The binder covers a patch of helices and loops on a cytochrome b5 heme-binding domain-containing protein from Triparma laevis. It is a nanobody, numbered here sequentially along its chain rather than by an antibody scheme. All structures and binding outcomes are computed, not measured.

Target: MQLDTLVLGFGLMDWNRLKQSSKDLPQLRGTGLKNYTLEEVRNHKSLHDCWIVLRGVVYNVSAYLAYHPGGSRIIEKFAGEECTEEFDKYHQWVNIEGLVGVLKVGFIAKK

Starting nanobody: QVQLVESGGGSVQAGGSLRLSCAASGSVLRNYPLAWFRQAPGKGREGVAVIVGIIKYVDAVKGRFTISQDNAKNTLYLQMNSLKPEDTAMYYCAARSDIGPGFTLSASQGGWYWGQGTQVTVSS

This is the structural model for those sequences.
């Protein structure tokens, strides 16, 4: 294991450390989780304000993009969109709650 | 395409402050990873700070430097406080069109667009 204390790291261990040391990664700023329509989620498509929907849950994944092993472009494709089917194609073994549970901003509203 | 123009470098005594500016397009500021790098004489170009959905700093500058952006002014900033002689370097504004697989804040990774650099000299 190479010590990496002088180089800025974006690996999975660095992500786990960030989750443990940070208080508001999804930038809720004191608001609680809310219900959103897909139309509202579609307003969040930039690199620095990137929301996705997974299994009815809305996440602000901006803080995670640099730590994603496959790069951010795959995630950014689904900015402002539902991505459950595509996510499951490549990540069916991933513990989603463990990985990005701290990034929840809300849920997709009922029809 | 991507144009980055730094300004604000200069000479300052140890303990002083400088603010570097980087003019960039609004599209770049909204949609690109943004960073400052520096290169001391005889050294490689090293990362200093990055905005990539979150803000991160290398340990050497943490608590002293602040990266920020003002999208209304199309400008990326690096506020440098408590400057030390070791901070003497050419400072570069940088942007990257995406966050590729295995992203690191490393000049050798490729894919960075660079400004021309602005010199910061800190004397004791």
């Amino acid at each position: 294991m190479q010590l990496d204390t002088l180089v800025l790291g974006f690996g999975l261990m660095d992500w786990n450390r960030l989750k443990q040391s940070s208080k508001d990664l999804p930038q809720l700023r004191g608001t609680g989780l809310k219900n959103y329509t897909l139309e509202e989620v579609r307003n969040h498509k930039s690199l620095h304000d990137c929301w996705i929907v997974l299994r009815g849950v809305v996440y602000n994944v901006s803080a995670y993009l640099a730590y994603h092993p496959g790069g951010s472009r795959i995630i950014e494709k689904f900015a402002g969109e539902e991505c459950t089917e595509e996510f499951d194609k490549y990540h069916q073994w991933v513990n989603i709650e463990g990985l990005v549970g701290v990034l929840k901003v809300g849920f997709i509203a009922k029809k | 395409q991507v144009q980055l123009v730094e300004s604000g470098g200069g000479s300052v005594q140890a303990g002083g402050s400088l603010r570097l500016s980087c003019a960039a397009s609004g599209s770049v500021l909204r949609n690109y990873p943004l960073a400052w790098f520096r290169q001391a004489p005889g050294k490689g170009r090293e990362g200093v700070a990055v905005i990539v959905g979150i803000i991160k700093y290398v340990d050497a500058v943490k608590g002293r430097f602040t990266i920020s952006q003002d999208n209304a002014k199309n400008t990326l900033y690096l506020q440098m406080n408590s400057l030390k002689p070791e901070d003497t370097a050419m400072y570069y504004c940088a942007a990257r069109s995406d966050i590729g697989p295995g992203f690191t804040l490393s000049a050798s990774q490729g894919g960075w667009y660079w400004g021309q650099g602005t010199q910061v000299t800190v004397s004791s």

At the outset, CDR1 lies against the target's L47 and H48. CDR2 meets the target's H48, F10, A63, A66 and Y67, while CDR3 reaches its L8, F10 and much of the stretch from L65 to R73.

## Step 1: R30E, I99V, L105F

The R30E, I99V, L105F variant is predicted to lose affinity. In CDR1, E30 gains a backbone hydrogen bond to target L47. In CDR3, F105 keeps the contact with target L8, but the shorter V99, though still against target A66 and S72, no longer reaches L65. The salt bridge from binder D98 to target R73 also goes. These losses plausibly outweigh the gains, though no mutation is isolated.

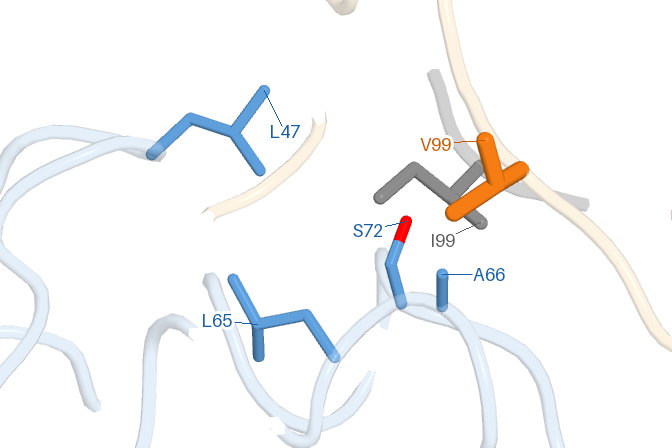
I99V beside target L47, L65, A66 and S72, with the old side chain gray, the new one orange and target residues blue. Each close-up shows one of several predicted models, with close polar atoms joined by dashes; some don't hold up in repeat predictions, and the text doesn't count them.

## Step 2: F103Y

The binder bearing F103Y is predicted to engage the target less tightly than the running best, still the starting design. F103 in CDR3 rests against target F10, whereas the tyrosine variant cannot be placed reliably. The added hydroxyl may be unwelcome in this nonpolar contact.

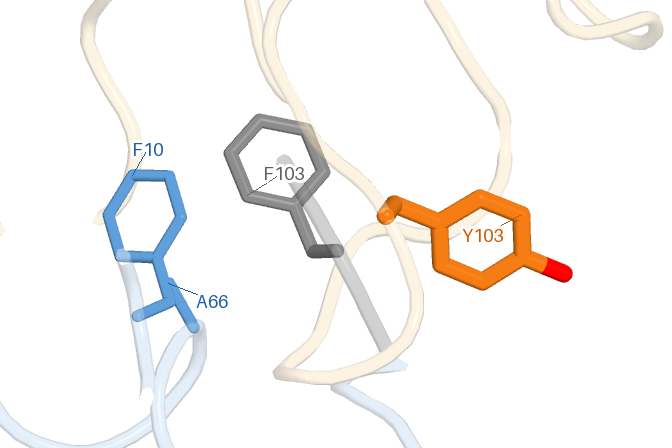
F103Y with target F10 and A66.

## Step 3: V58M

Introduced into CDR2, V58M impairs predicted binding. V58 only grazes target L8; methionine reaches target L6, and binder K56 gains a hydrogen bond to the backbone of target G9. These added contacts do not explain the decline.

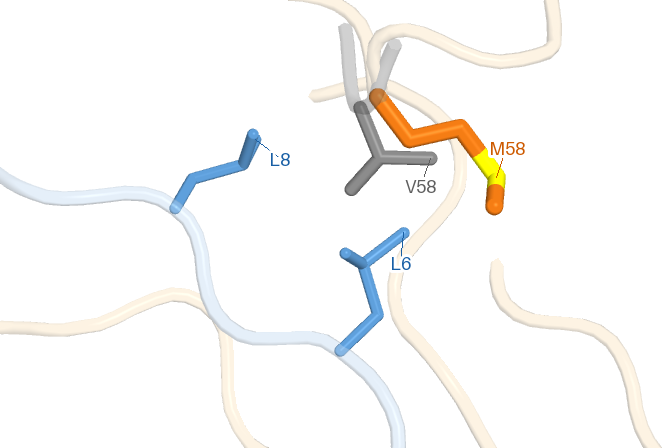
V58M with target L6 and L8.

## Step 4: L29K, N31Y, F103Y

With L29K, N31Y and F103Y, the nanobody is expected to be a much looser binder, and its position becomes uncertain. In CDR1, L29 had only brushed target H48, and N31 target S46 and L47. The drop exceeds that for F103Y alone, suggesting that the CDR1 pair adds a cost.

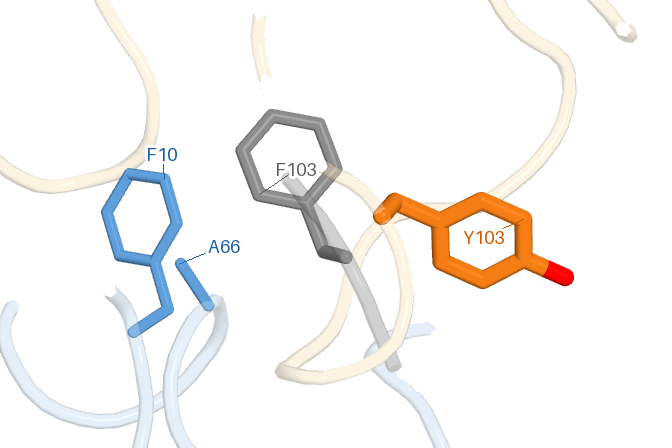
F103Y near target F10 and A66.

## Step 5: R30L, I99T, F103L

The R30L, I99T, F103L variant is predicted to lose much of its affinity, with no dependable binding mode. R30 was peripheral, but threonine puts a smaller, polar group where I99 met target L65 and A66, and leucine removes the ring facing target F10. Either could weaken the hydrophobic contact.

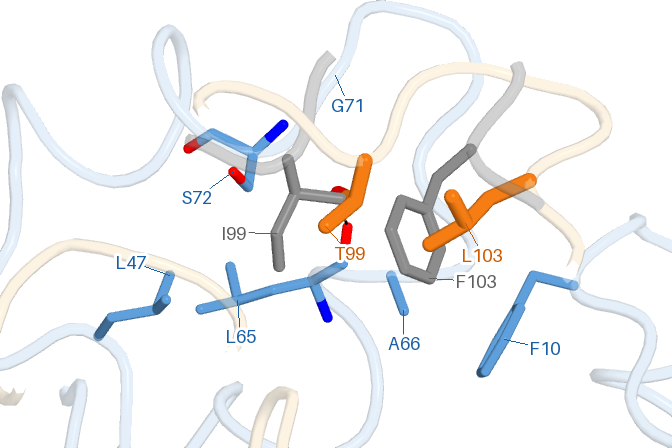
I99T and F103L with target F10, L65, A66 and S72.

## Step 6: L29S, V52A, I99V

The binder bearing L29S, V52A and I99V engages the target far less tightly in the prediction, and settles into no clear orientation. V52 in CDR2 touches target F10 and A66, and I99 shares A66. Shortening both probably leaves that surface poorly covered, though L29S may contribute.

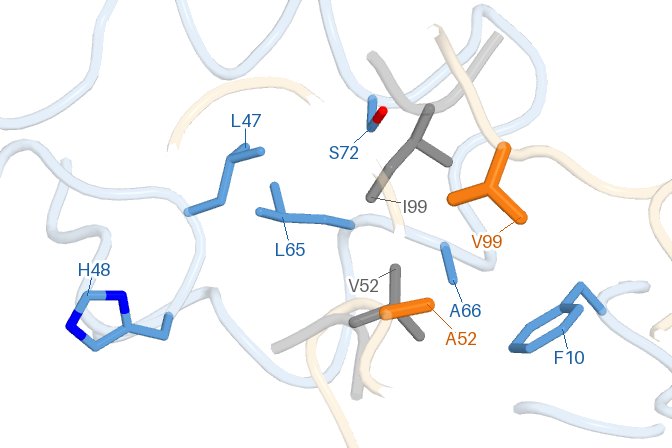
I99V and V52A with target F10, L65, A66 and S72.

## Step 7: I99Q

On its own, I99Q severely impairs predicted binding, leaving no trustworthy complex. Isoleucine lies against target L65, A66 and S72, with a backbone hydrogen bond to S72. A flexible, polar glutamine presumably fills this site badly. Together with the valine and threonine variants, this suggests that both size and hydrophobicity matter.

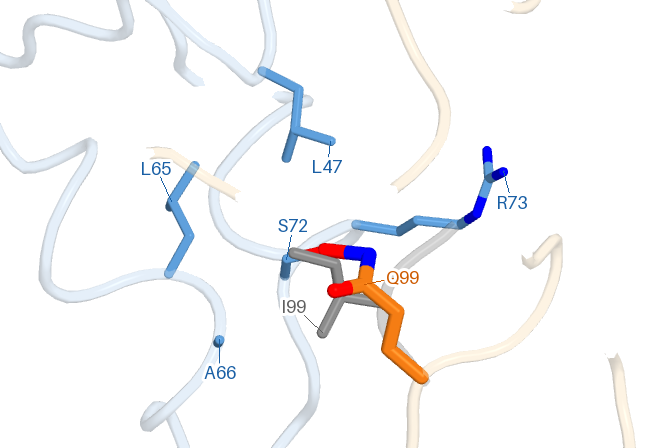
I99Q with target L65, A66, S72 and R73.

## Step 8: V52L, V58F, D59L

Combining V52L, V58F and D59L in CDR2 gives a much looser predicted binder that cannot be positioned with confidence. D59 had no consistent contact and V58 very little. Leucine may fit less well than V52 against target F10 and A66, but the effects cannot be separated.

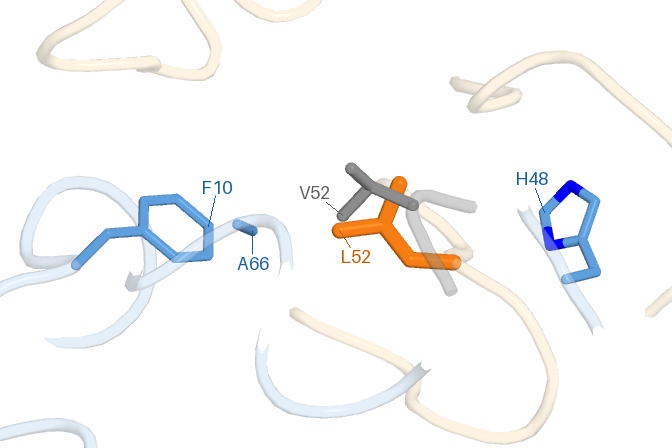
V52L with target F10, H48 and A66.

## Step 9: V58L

The V58L variant is expected to lose affinity, and its placement is unresolved. The valine's faint contact with target L8 explains little. Every larger replacement has fared worse, so perhaps a compact, beta-branched residue better supports the nanobody's own strand.

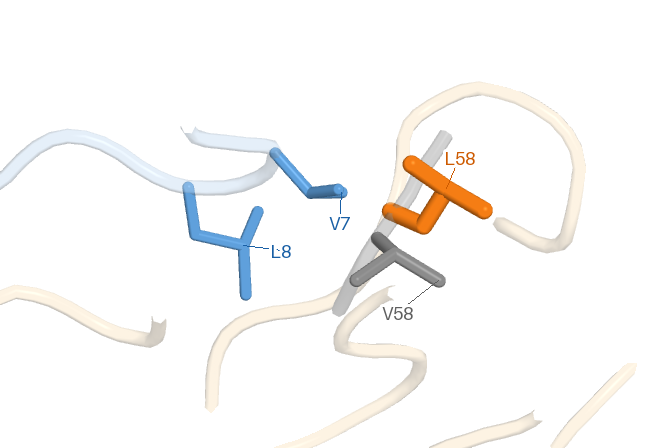
V58L with target V7 and L8.

## Step 10: K56D, G102L, L105F

The binder bearing K56D, G102L and L105F is modelled to engage the target less tightly, with no well-defined arrangement. Aspartate reverses the charge and lacks the long chain that K56 lays against target F10. Leucine could strain CDR3 where G102 skims target P69, while F105 adds bulk by target L8. Any of these could be responsible.

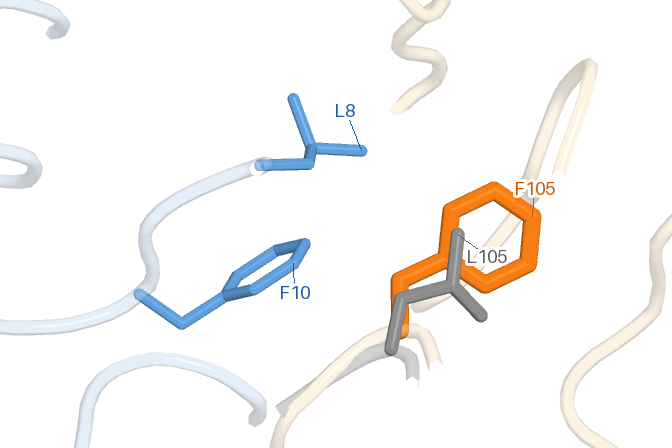
L105F with target L8 and F10.

## Step 11: I54F, K56I, F103L

Together, I54F, K56I and F103L sharply impair predicted binding, and no convincing complex emerges. I54 in CDR2 sits against target A63 and Y67, where a ring may be too bulky. The other mutations both reshape the contact with target F10.

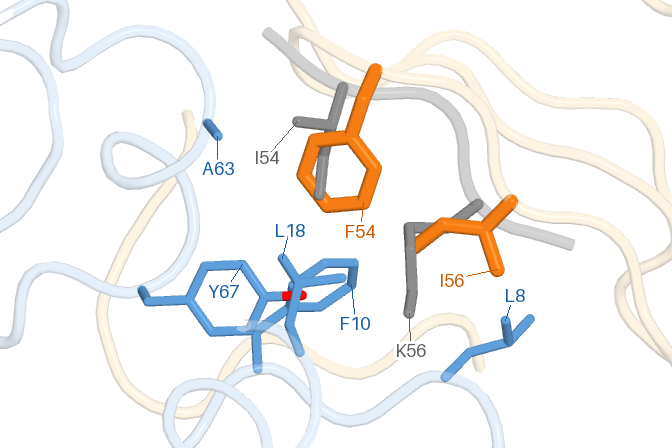
I54F and K56I with target F10, L18, A63 and Y67.

## Step 12: G100P

With G100P, the nanobody is predicted to be a tighter binder, and it becomes the running best. Proline, like glycine, only brushes target G71. Elsewhere, binder Y32 settles against target L47 and H48, while binder P33 leaves L47 and binder G53 loses its backbone hydrogen bond to H48. Proline restricts the backbone, so it may hold CDR3 in a shape that suits the neighbouring I99 and P101 contacts.

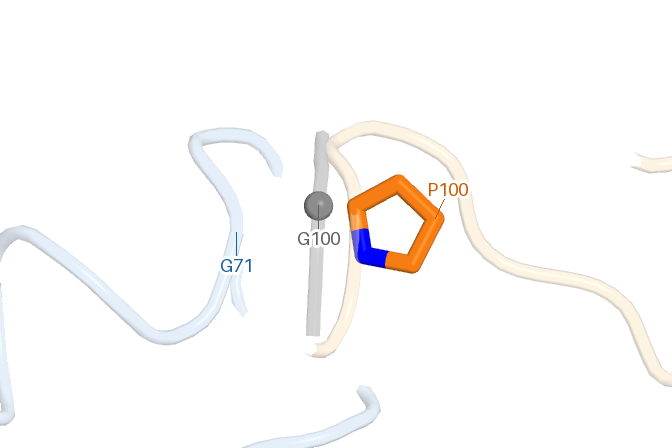
G100P with target G71.

## Step 13: G53E

Adding G53E to the G100P design causes a large predicted loss of affinity and leaves the binding mode unclear. G53 in CDR2 lies close to target L47, S62 and A63, touching them lightly. There is probably little room for glutamate, or for water to solvate its charge.

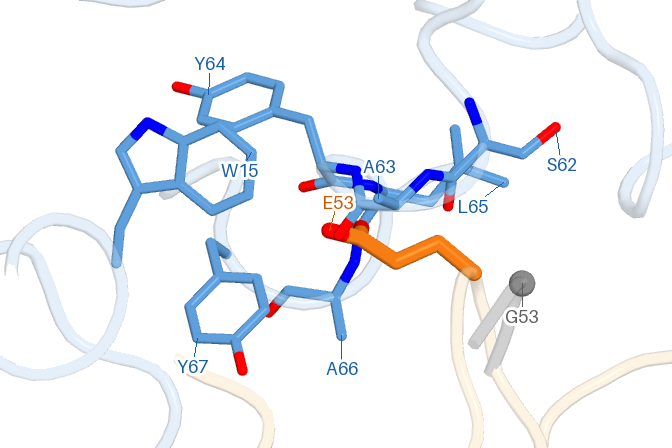
G53E, laid onto the earlier design's pose, with target W15 and S62 through Y67.

## Step 14: K56R

The binder bearing K56R is predicted to engage the target about as tightly as the running best. Arginine keeps lysine's charge and contact with target F10, reaches target L8 and hydrogen-bonds to the backbone of target G9. Binder Y32 also gains a hydrogen bond to target H48. These additions bring no clear benefit, and the mutation is not kept here.

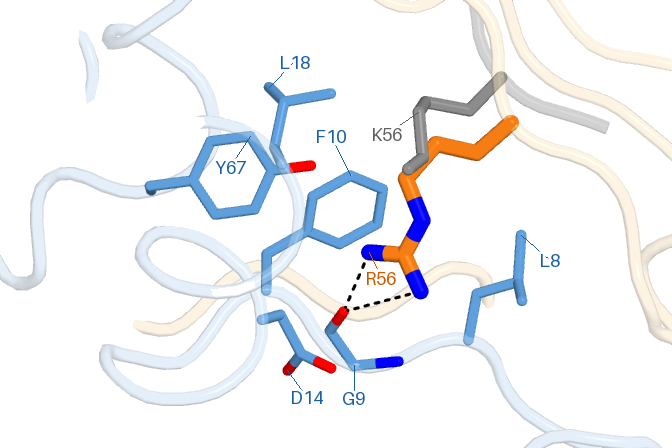
K56R with target L8, G9 and F10.

## Step 15: G110P

Introduced into CDR3, G110P has essentially no effect on predicted binding. Neither residue makes lasting contact with the target, although binder Y32 again hydrogen-bonds to target H48. Stiffening this more distant part of the loop seems to offer little, and glycine stays.

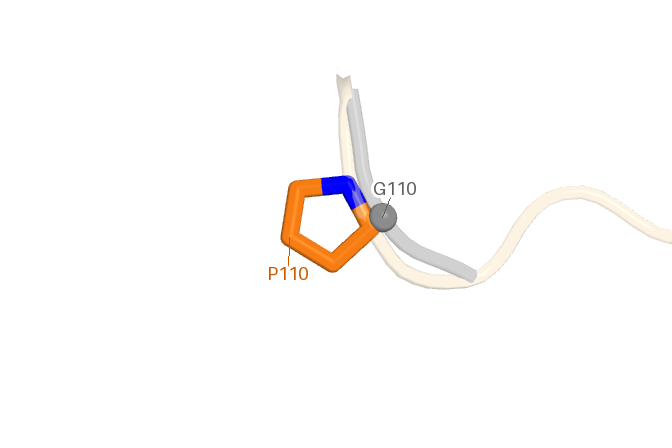
G110P, with no target residue close enough to be drawn.

## Step 16: L29F, Y32R, K56R

Adding L29F, Y32R and K56R gives a tighter predicted binder, and all are carried forward with G100P. Position 29 remains out of steady contact. R32 gives up tyrosine's packing against target L47 and H48, only grazing L47, while binder N31 now meets target S46 and hydrogen-bonds to the L47 backbone. R56 spans target L8 and F10, and binder I54 loses target Y67. Since K56R alone was neutral, a reseated CDR1 is a plausible explanation, although the mutations may act together.

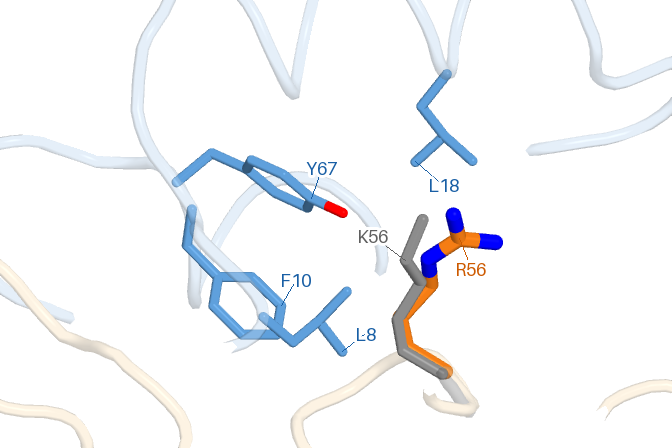
K56R with target L8, F10, L18 and Y67.

## Step 17: D98E

The D98E variant is expected to keep roughly the affinity of the running best. Either acid forms the salt bridge from CDR3 to target R73, so the extra methylene appears to be accommodated without benefit. D98 stays.

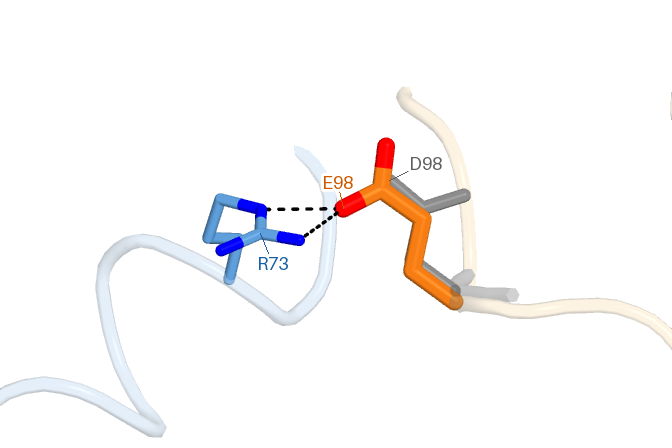
D98E with target R73.

## The resulting design

The best design overall carries L29F, Y32R, K56R and G100P. It is predicted to bind far better than the start, though the modelled interface is only moderately certain.

Final nanobody: QVQLVESGGGSVQAGGSLRLSCAASGSVFRNRPLAWFRQAPGKGREGVAVIVGIIRYVDAVKGRFTISQDNAKNTLYLQMNSLKPEDTAMYYCAARSDIPPGFTLSASQGGWYWGQGTQVTVSS

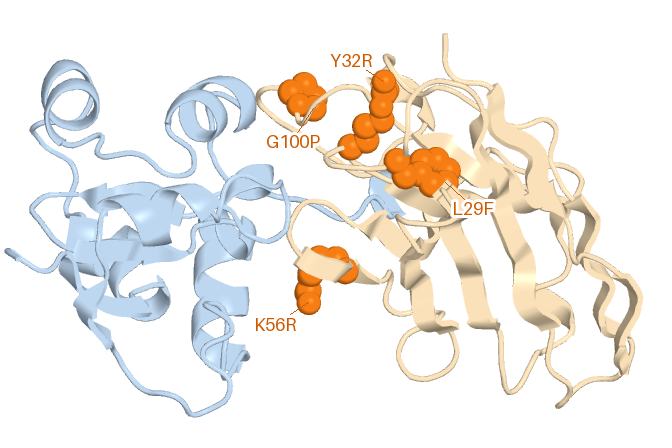
The final complex, with the target pale blue, the binder pale orange and side chains that differ from the start as orange spheres.

## What this target wants

The predictions favor close hydrophobic coverage of target F10, L65 and A66, supplied by binder V52, F103 and I99. Binder I54 covers target L18 and A63, and L105 meets target L8 through both packing and a backbone hydrogen bond. Position 56 suits a long, basic side chain against target F10, and position 98 takes either acid opposite target R73.

They also favor proline at binder position 100, between I99, with its backbone bond to target S72, and P101, against target G70 and G71. In CDR1, the preferred arrangement puts N31 against target S46 and L47, with F29 and R32 supported only in combination.

The models argue against polar or smaller residues at binder position 99, replacing F103, enlarging V58 and putting glutamate at the closely approached G53. Extra contacts alone do not reliably improve predicted binding.